# Tuning a nanobody against archaeal ribosomal protein uL14

The target is the archaeal large ribosomal subunit protein uL14.

Target sequence: MGTRRKLGRKRIVKPRTSYGVSNGSRLFITDNSGAKIAKIINVDHTKTRQRRLPKATVGDVVTVTIKKGKPELRGNILKAVVVRQRRIFRRIDGTRLCFEDNAGVIITPEGDPKGTEIRGPIAREAAEMFPRLASISSLIV

Starting nanobody, numbered sequentially along the chain: QLQLVESGGGLVQAGGSMRLSCAASRNDSNYQFGWHRQAPGKQRELVAKIYEGVILQADSVKGRFTISRDNTKNTVYLQMNSLKVEDTAVYYCAAFNFNTGDQYWGQGTQVTVSS

Folding the sequences together gives this model.
């Protein structure tokens, strides 16, 4: 159902000590967008009171360059959502978890996934921040 | 289809400055704009890209060239300072549409730097 209704979005409070990736980190791209490996060049919350916070966790938007993938994507700057991280993070209920890799899903500036399918699990934090990722995901952890 | 029209090229002496302009037929957030150049007998190479305020540029032009975008005029600029003879090339405006995956090129503008 392709409604583009702009509703109030939840704010997900994330502990800062849970940041698992930063500028220079690589992400496996786990969708079918055509990108395979991306490198983070900017973390997209630099306009807050923190000015520049070069670290990100699951659910955060990052700006990347494409290192492996389709020729038309390589070298281009794209946006991605972090959907998995290796570093342990905590949830509000006290649960602690991590993933086996650092992964992302390519998105448009409007927040829509570029691909039509996400392979493998994504963190609930990413699905809550980006409901359209949830709709194309087979497993939300 | 997106159309890109470059302007501002020409002849300039070494050490001089020049500003290239690229007028785009559409302005939306899905386009990533950049400049590439191709010197005679060489492959086309990236000069600079800009996307939502994030800039990527080649090391060879760092500190000398500045890319910028004026969204109100649908125009991307390349300010070139401290020009060197080796900067002589055809400069191409490029745009990448994230949603469609399409790459668009302008026709190019010649920049010639004389010693």
């Amino acid at each position: 159902m392709g409604t583009r209704r702009k509703l109030g979005r939840k704010r997900i409070v994330k502990p800062r000590t849970s940041y698992g990736v930063s500028n220079g980190s690589r992400l496996f791209i786990t969708d079918n967008s055509g990108a395979k490996i991306a490198k983070i060049i900017n973390v997209d919350h630099t306009k807050t009171r923190q000015r520049r916070l070069p670290k990100a966790t699951v659910g955060d938007v990052v700006t990347v360059t494409i290192k492996k993938g389709k020729p038309e994507l390589r070298g281009n700057i794209l946006k991605a959502v972090v959907v998995r991280q290796r570093r342990i993070f905590r949830r509000i209920d006290g649960t602690r978890l991590c993933f086996e890799d650092n992964a992302g899903v390519i998105i448009t500036p409007e927040g829509d996934p570029k691909g039509t399918e996400i392979r493998g699990p994504i963190a609930r934090e990413a699905a809550e921040m980006f409901p359209r990722l949830a709709s194309i995901s087979s497993l939300i952890v | 289809q997106l159309q890109l029209v470059e302007s501002g090229g020409g002849l300039v002496q070494a050490g001089g400055s020049m500003r290239l302009s690229c007028a785009a037929s559409r302005n939306d957030s899905n386009y990533q704009f950049g400049w590439h150049r191709q010197a005679p007998g060489k492959q086309r190479e990236l000069v600079a890209k800009i996307y939502e305020g994030v800039i990527l540029q080649a090391d060879s032009v760092k500190g000398r060239f500045t890319i910028s975008r004026d969204n109100t005029k649908n125009t991307v600029y390349l300010q070139m300072n401290s020009l060197k003879v080796e900067d002589t090339a055809v400069y191409y405006c490029a745009a990448f549409n994230f949603n469609t995956g399409d790459q668009y090129w302008g026709q190019g503008t010649q920049v010639t730097v004389s010693s």

All structures and effects described here come from computation, not from experiment.

## 1. V54Y

What does V54Y, in the binder's CDR2, do? Predicted binding is essentially unchanged. Tyrosine keeps valine's contacts with target I41 and T63 and adds packing and a hydrogen bond to N42. Meanwhile, binder K49 loses its hydrogen bond to the target's G75 backbone, so gain and loss may cancel. The starting design remains the reference, the best design so far.

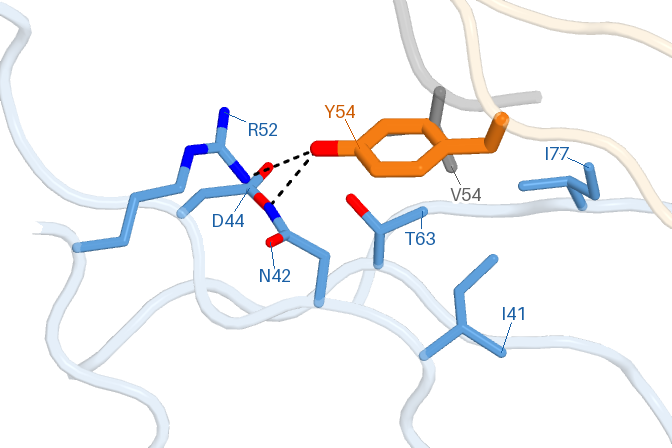
V54Y near target I41, N42 and T63, with the old side chain gray, the new one orange and target residues blue. These views use one predicted model apiece and draw its polar contacts as dashes; the discussion ignores those that don't recur across predictions.

## 2. F98L

How does F98L in CDR3 fare? Predicted binding is improved, and this mutant becomes the reference. Phenylalanine lies against target L78, I107 and T108, whereas leucine meets L78 and P109. This model loses a backbone hydrogen bond to target K114 and binder F96's contact with target L73, so the gain may reflect an easier fit for the smaller side chain.

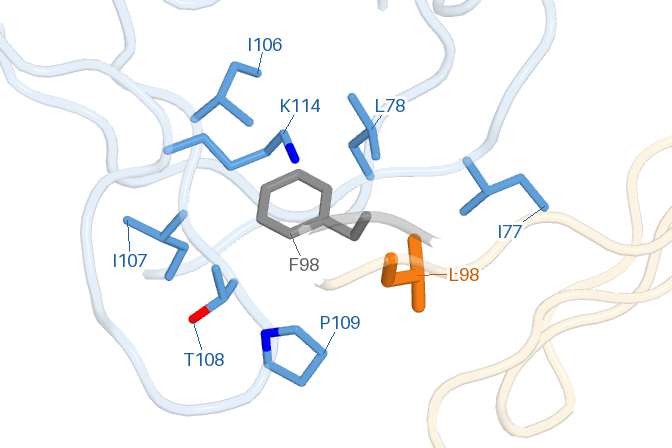
F98L among target L78, I107, T108, P109 and K114.

## 3. Q32L

What follows from Q32L in CDR1? It is predicted to weaken binding sharply. Glutamine rests against target I77 and hydrogen-bonds to its backbone. Leucine's side chain cannot make that bond and may crowd a polar backbone group, although the mutant yields no reliable bound model to check.

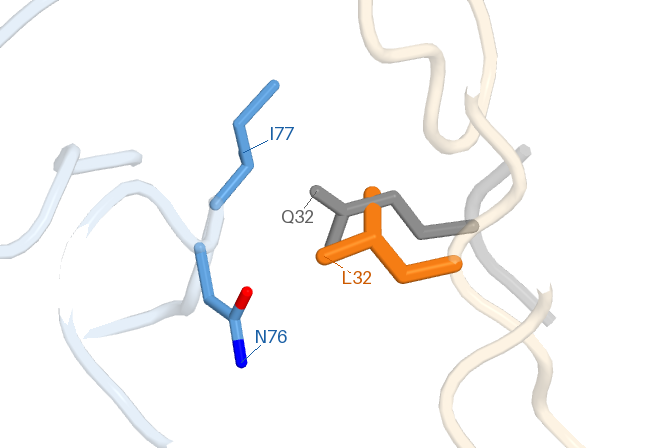
Q32L beside target N76 and I77.

## 4. Q32S

And Q32S, at the same position? Predicted binding is greatly improved, and the substitution is carried forward. Serine also gives up the contacts with target I77 and makes no lasting ones of its own, so glutamine's hydrogen bond is dispensable. The contacts do not explain the gain; perhaps a small polar residue lets its neighbors settle.

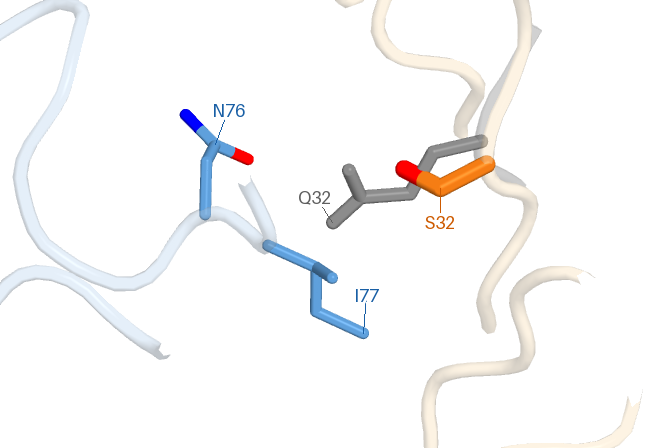
Q32S beside target N76 and I77.

## 5. Y51R

What happens with Y51R in CDR2? The calculation strongly disfavors it. Tyrosine lies across target I77 and K79, while the arginine mutant cannot be placed with confidence. Losing the ring and bringing a positive charge toward that lysine could both contribute.

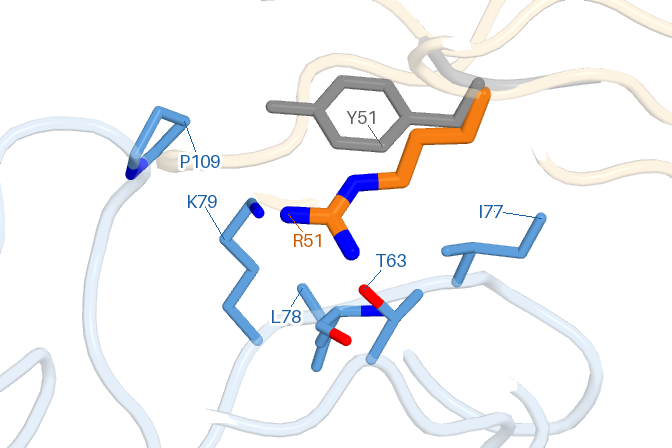
Y51R laid onto the earlier design's pose, near target I77, K79 and P109.

## 6. N30D

Does N30D in CDR1 make a difference? Predicted binding is greatly reduced. Asparagine only grazes target P109 and E110, but aspartate puts a negative charge close to that glutamate. Because the side chain's shape hardly changes, repulsion is the likely cause.

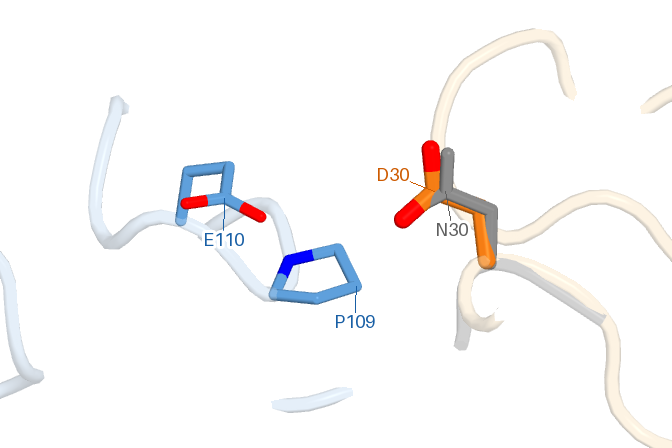
N30D next to target P109 and E110.

## 7. Y51T

How does the uncharged substitution Y51T compare with the reference? It is predicted to weaken binding severely. No dependable bound arrangement emerges, but threonine is probably too short to replace tyrosine against target I77 and K79. Charge alone therefore cannot explain this position's sensitivity.

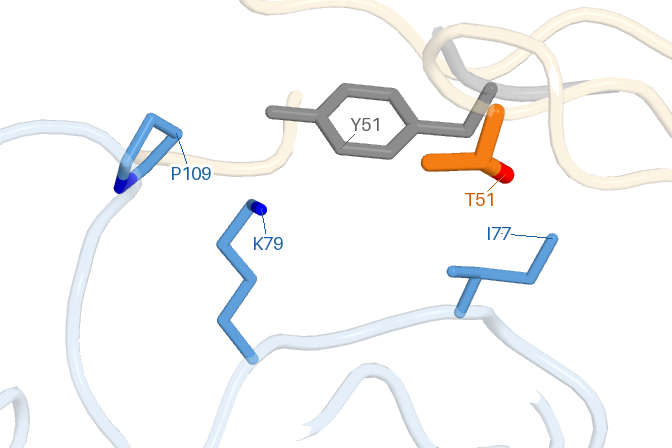
Y51T laid onto the earlier design's pose, near target I77, K79 and P109.

## 8. N99Y

What is the effect of N99Y in CDR3? Predicted binding is reduced by a wide margin. Asparagine sits against target T108, and its backbone hydrogen-bonds to target K114. The mutant's placement is uncertain; a bulky ring may not fit beside this target loop.

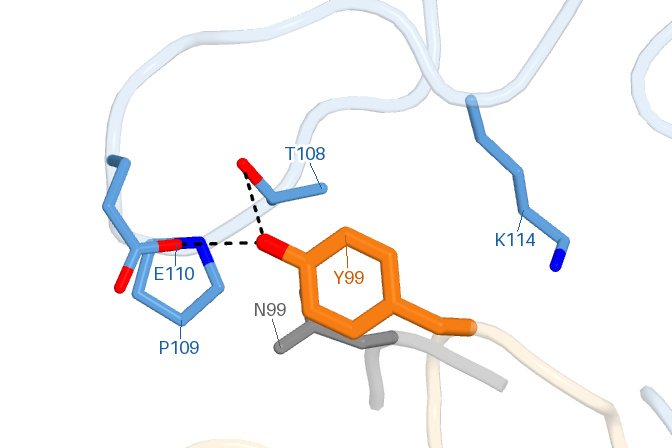
N99Y with target T108, P109, E110 and K114.

## 9. L98W

Where does L98W leave the design? This mutant is heavily disfavored by the calculation. In the current reference, leucine contacts target L78 and P109, and its backbone hydrogen-bonds to K114. Tryptophan gives no trustworthy complex. Since leucine also outranks phenylalanine, space here appears limited.

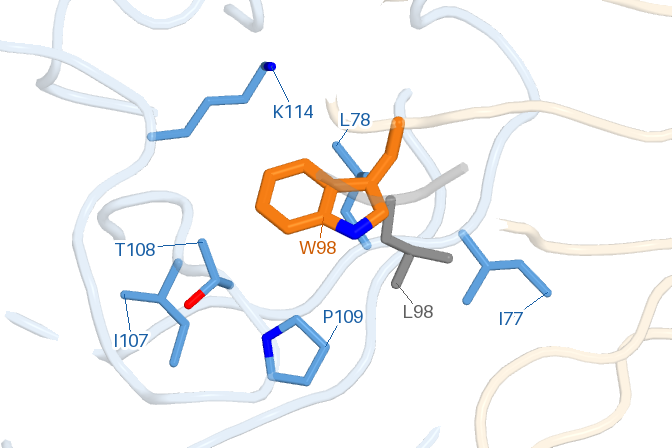
L98W among target I77, L78, P109 and K114.

## 10. Q103L

What about Q103L, further along CDR3? Predicted binding is reduced. Glutamine just brushes target N76, and leucine makes no persistent contact. A polar side chain may suit this edge better, but so faint a contact explains little.

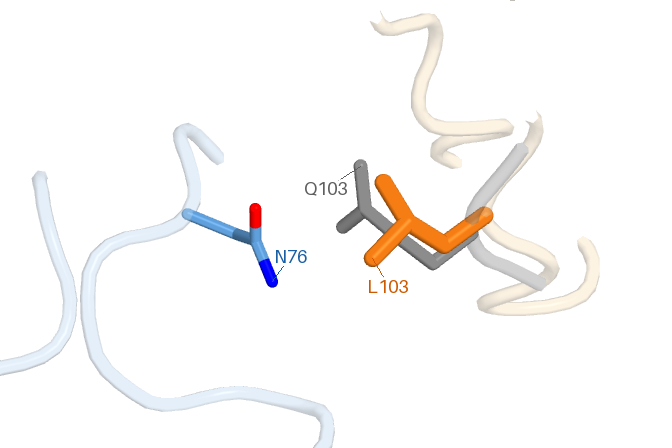
Q103L near target N76.

## 11. S29R

How does the calculation treat S29R in CDR1? It favors the substitution, which joins the reference. Serine by now only skims target P109, whereas arginine packs against it, and binder L98 gains contact with target I77. The added packing apparently outweighs placing a positive charge near target K79.

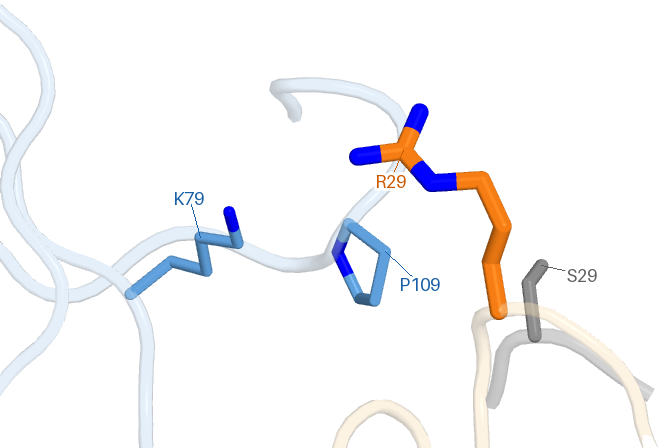
S29R beside target K79 and P109.

## 12. G101F

What comes of G101F in CDR3? It is predicted to strengthen binding, and the mutant becomes the reference. Glycine scarcely reaches target K114, while phenylalanine nestles against L73, L78 and K114. The ring probably covers nonpolar surface offered by the two leucines and the lysine's hydrocarbon stem.

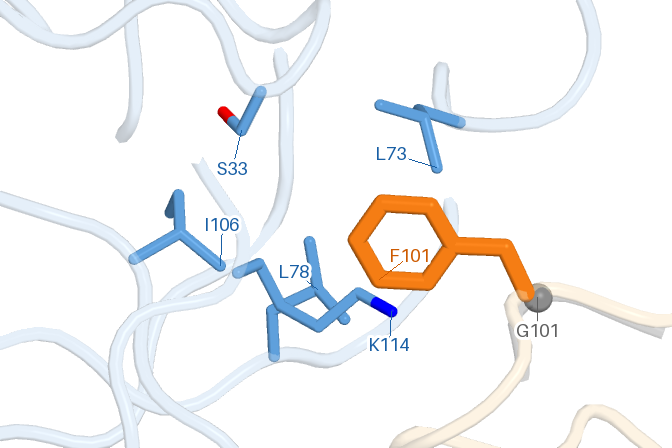
G101F among target S33, L73, L78, I106 and K114.

## 13. Y51V

What does the nonpolar substitution Y51V bring? Predicted binding is sharply reduced. Valine still touches target I77 but loses K79, and binder L56 comes away from target I41. Together with the arginine and threonine mutants, this suggests that the position needs the reach and flat face of a ring.

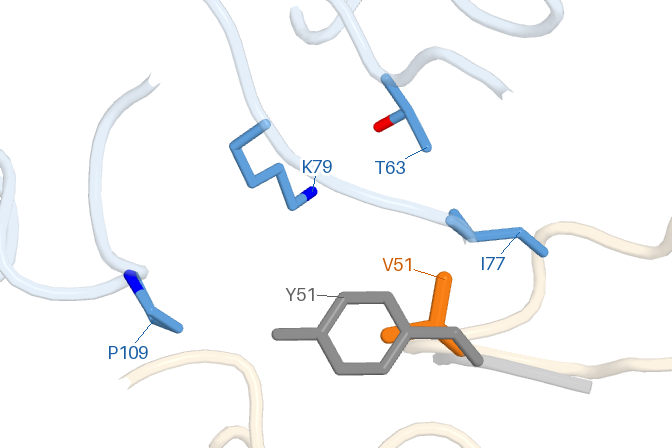
Y51V near target T63, I77, K79 and P109.

## 14. Q57Y

Does Q57Y in CDR2 shift the prediction? Predicted binding stays about level, and the reference keeps glutamine. Neither residue maintains contact with the target, so the added ring presumably has nothing to cover.

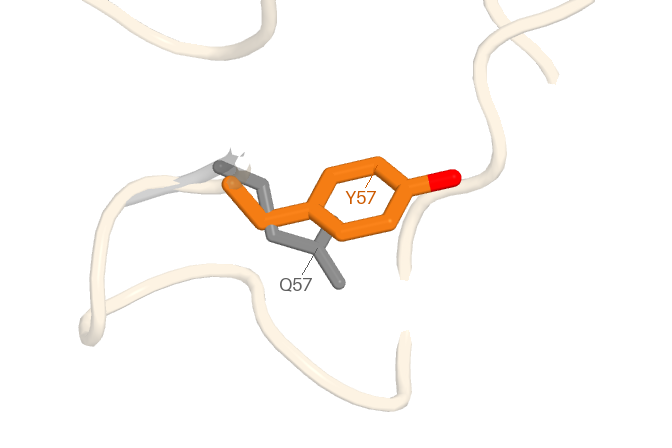
Q57Y, with no target residue close enough to be drawn.

## 15. F96R

How does F96R in CDR3 turn out? The calculation strongly disfavors it. Phenylalanine presses against target L73, N76 and L78. Arginine hydrogen-bonds to target N76 and the E72 backbone but abandons both leucines. Binder V54 gains target T63, yet binder R29, L56 and L98 lose their packing against target P109, I41 and L78, respectively. The new polar bonds seem a poor exchange for hydrophobic contact.

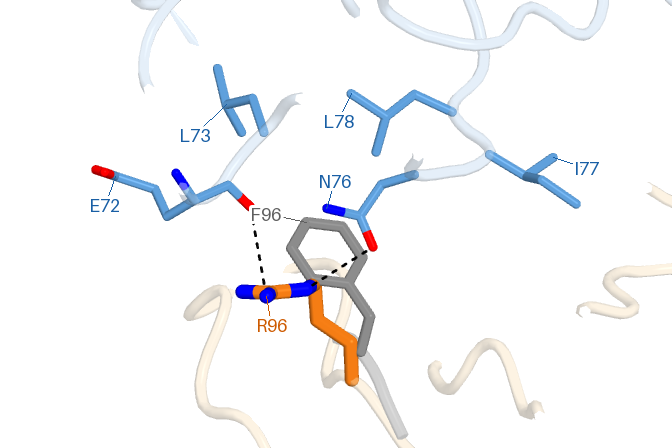
F96R with target E72, L73, N76 and L78.

## 16. L56I

What does L56I change in CDR2? Predicted binding is much the same, so leucine stays. Both isomers contact target I41 and I77, and isoleucine also reaches T65. Either branching pattern seems to cover this strand surface adequately.

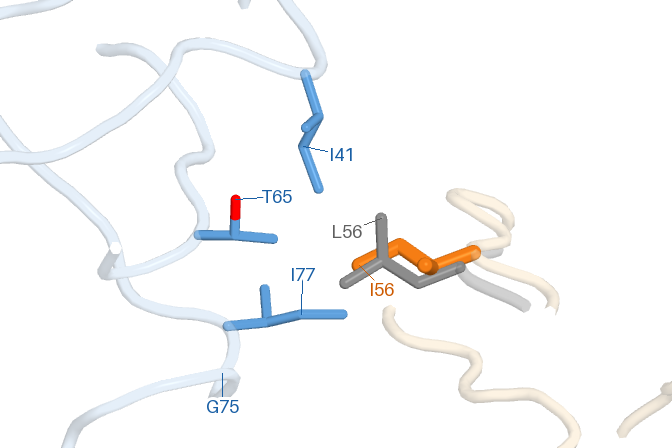
L56I beside target I41, T65, G75 and I77.

## 17. R29I

How does R29I in CDR1 compare? Predicted binding is practically unchanged, and the reference retains arginine. Isoleucine still lies against target P109, though the hydrogen bond to that residue's backbone disappears, as does the salt bridge from binder E52 to target K79. Covering the proline thus appears to matter more than charge here.

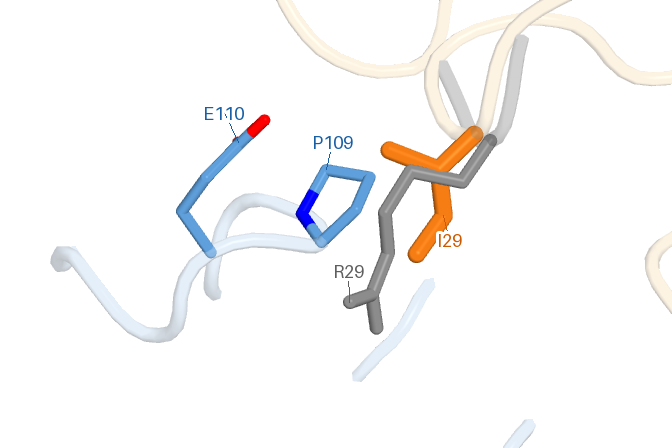
R29I next to target P109 and E110.

## The resulting design and what the target wants

The best design carries S29R, Q32S, F98L and G101F, and its predicted binding is greatly improved over the start, with a confidently modelled interface.

Final sequence: QLQLVESGGGLVQAGGSMRLSCAASRNDRNYSFGWHRQAPGKQRELVAKIYEGVILQADSVKGRFTISRDNTKNTVYLQMNSLKVEDTAVYYCAAFNLNTFDQYWGQGTQVTVSS

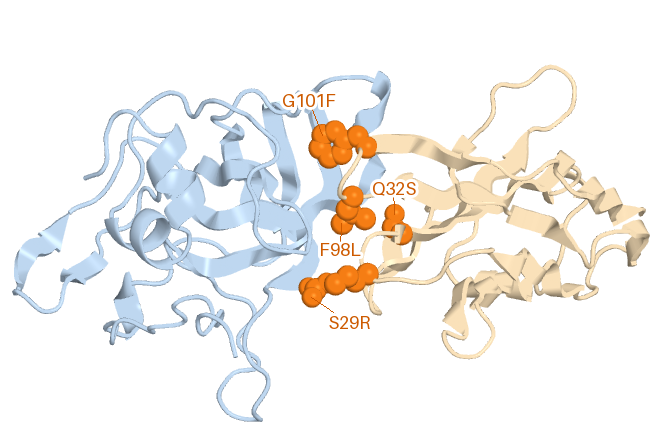
The whole final complex, with the target pale blue, the binder pale orange and side chains that differ from the start as orange spheres.

The predictions favor a binder that covers the target's strand residues I77 and L78, and the nearby helical L73, with well-sized hydrophobic side chains. In CDR3, that means phenylalanines at 96 and 101 and leucine at 98, with N99 fitting against target T108 and K114. In CDR2, it means Y51 across target I77 and K79, and leucine or isoleucine at 56. In CDR1, the calculation prefers a small serine at 32 and a side chain at 29 large enough to pack against target P109.

Binder K49 hydrogen-bonds to target G75 and N76, and binder E52 pairs with target K79, though no mutant tests either directly.

The predictions argue against replacing the binder's rings at 51 or 96 with the nonaromatic residues tried, adding bulk at 98 or 99, putting leucine at 32 or 103, and placing a negative charge at 30, beside target E110.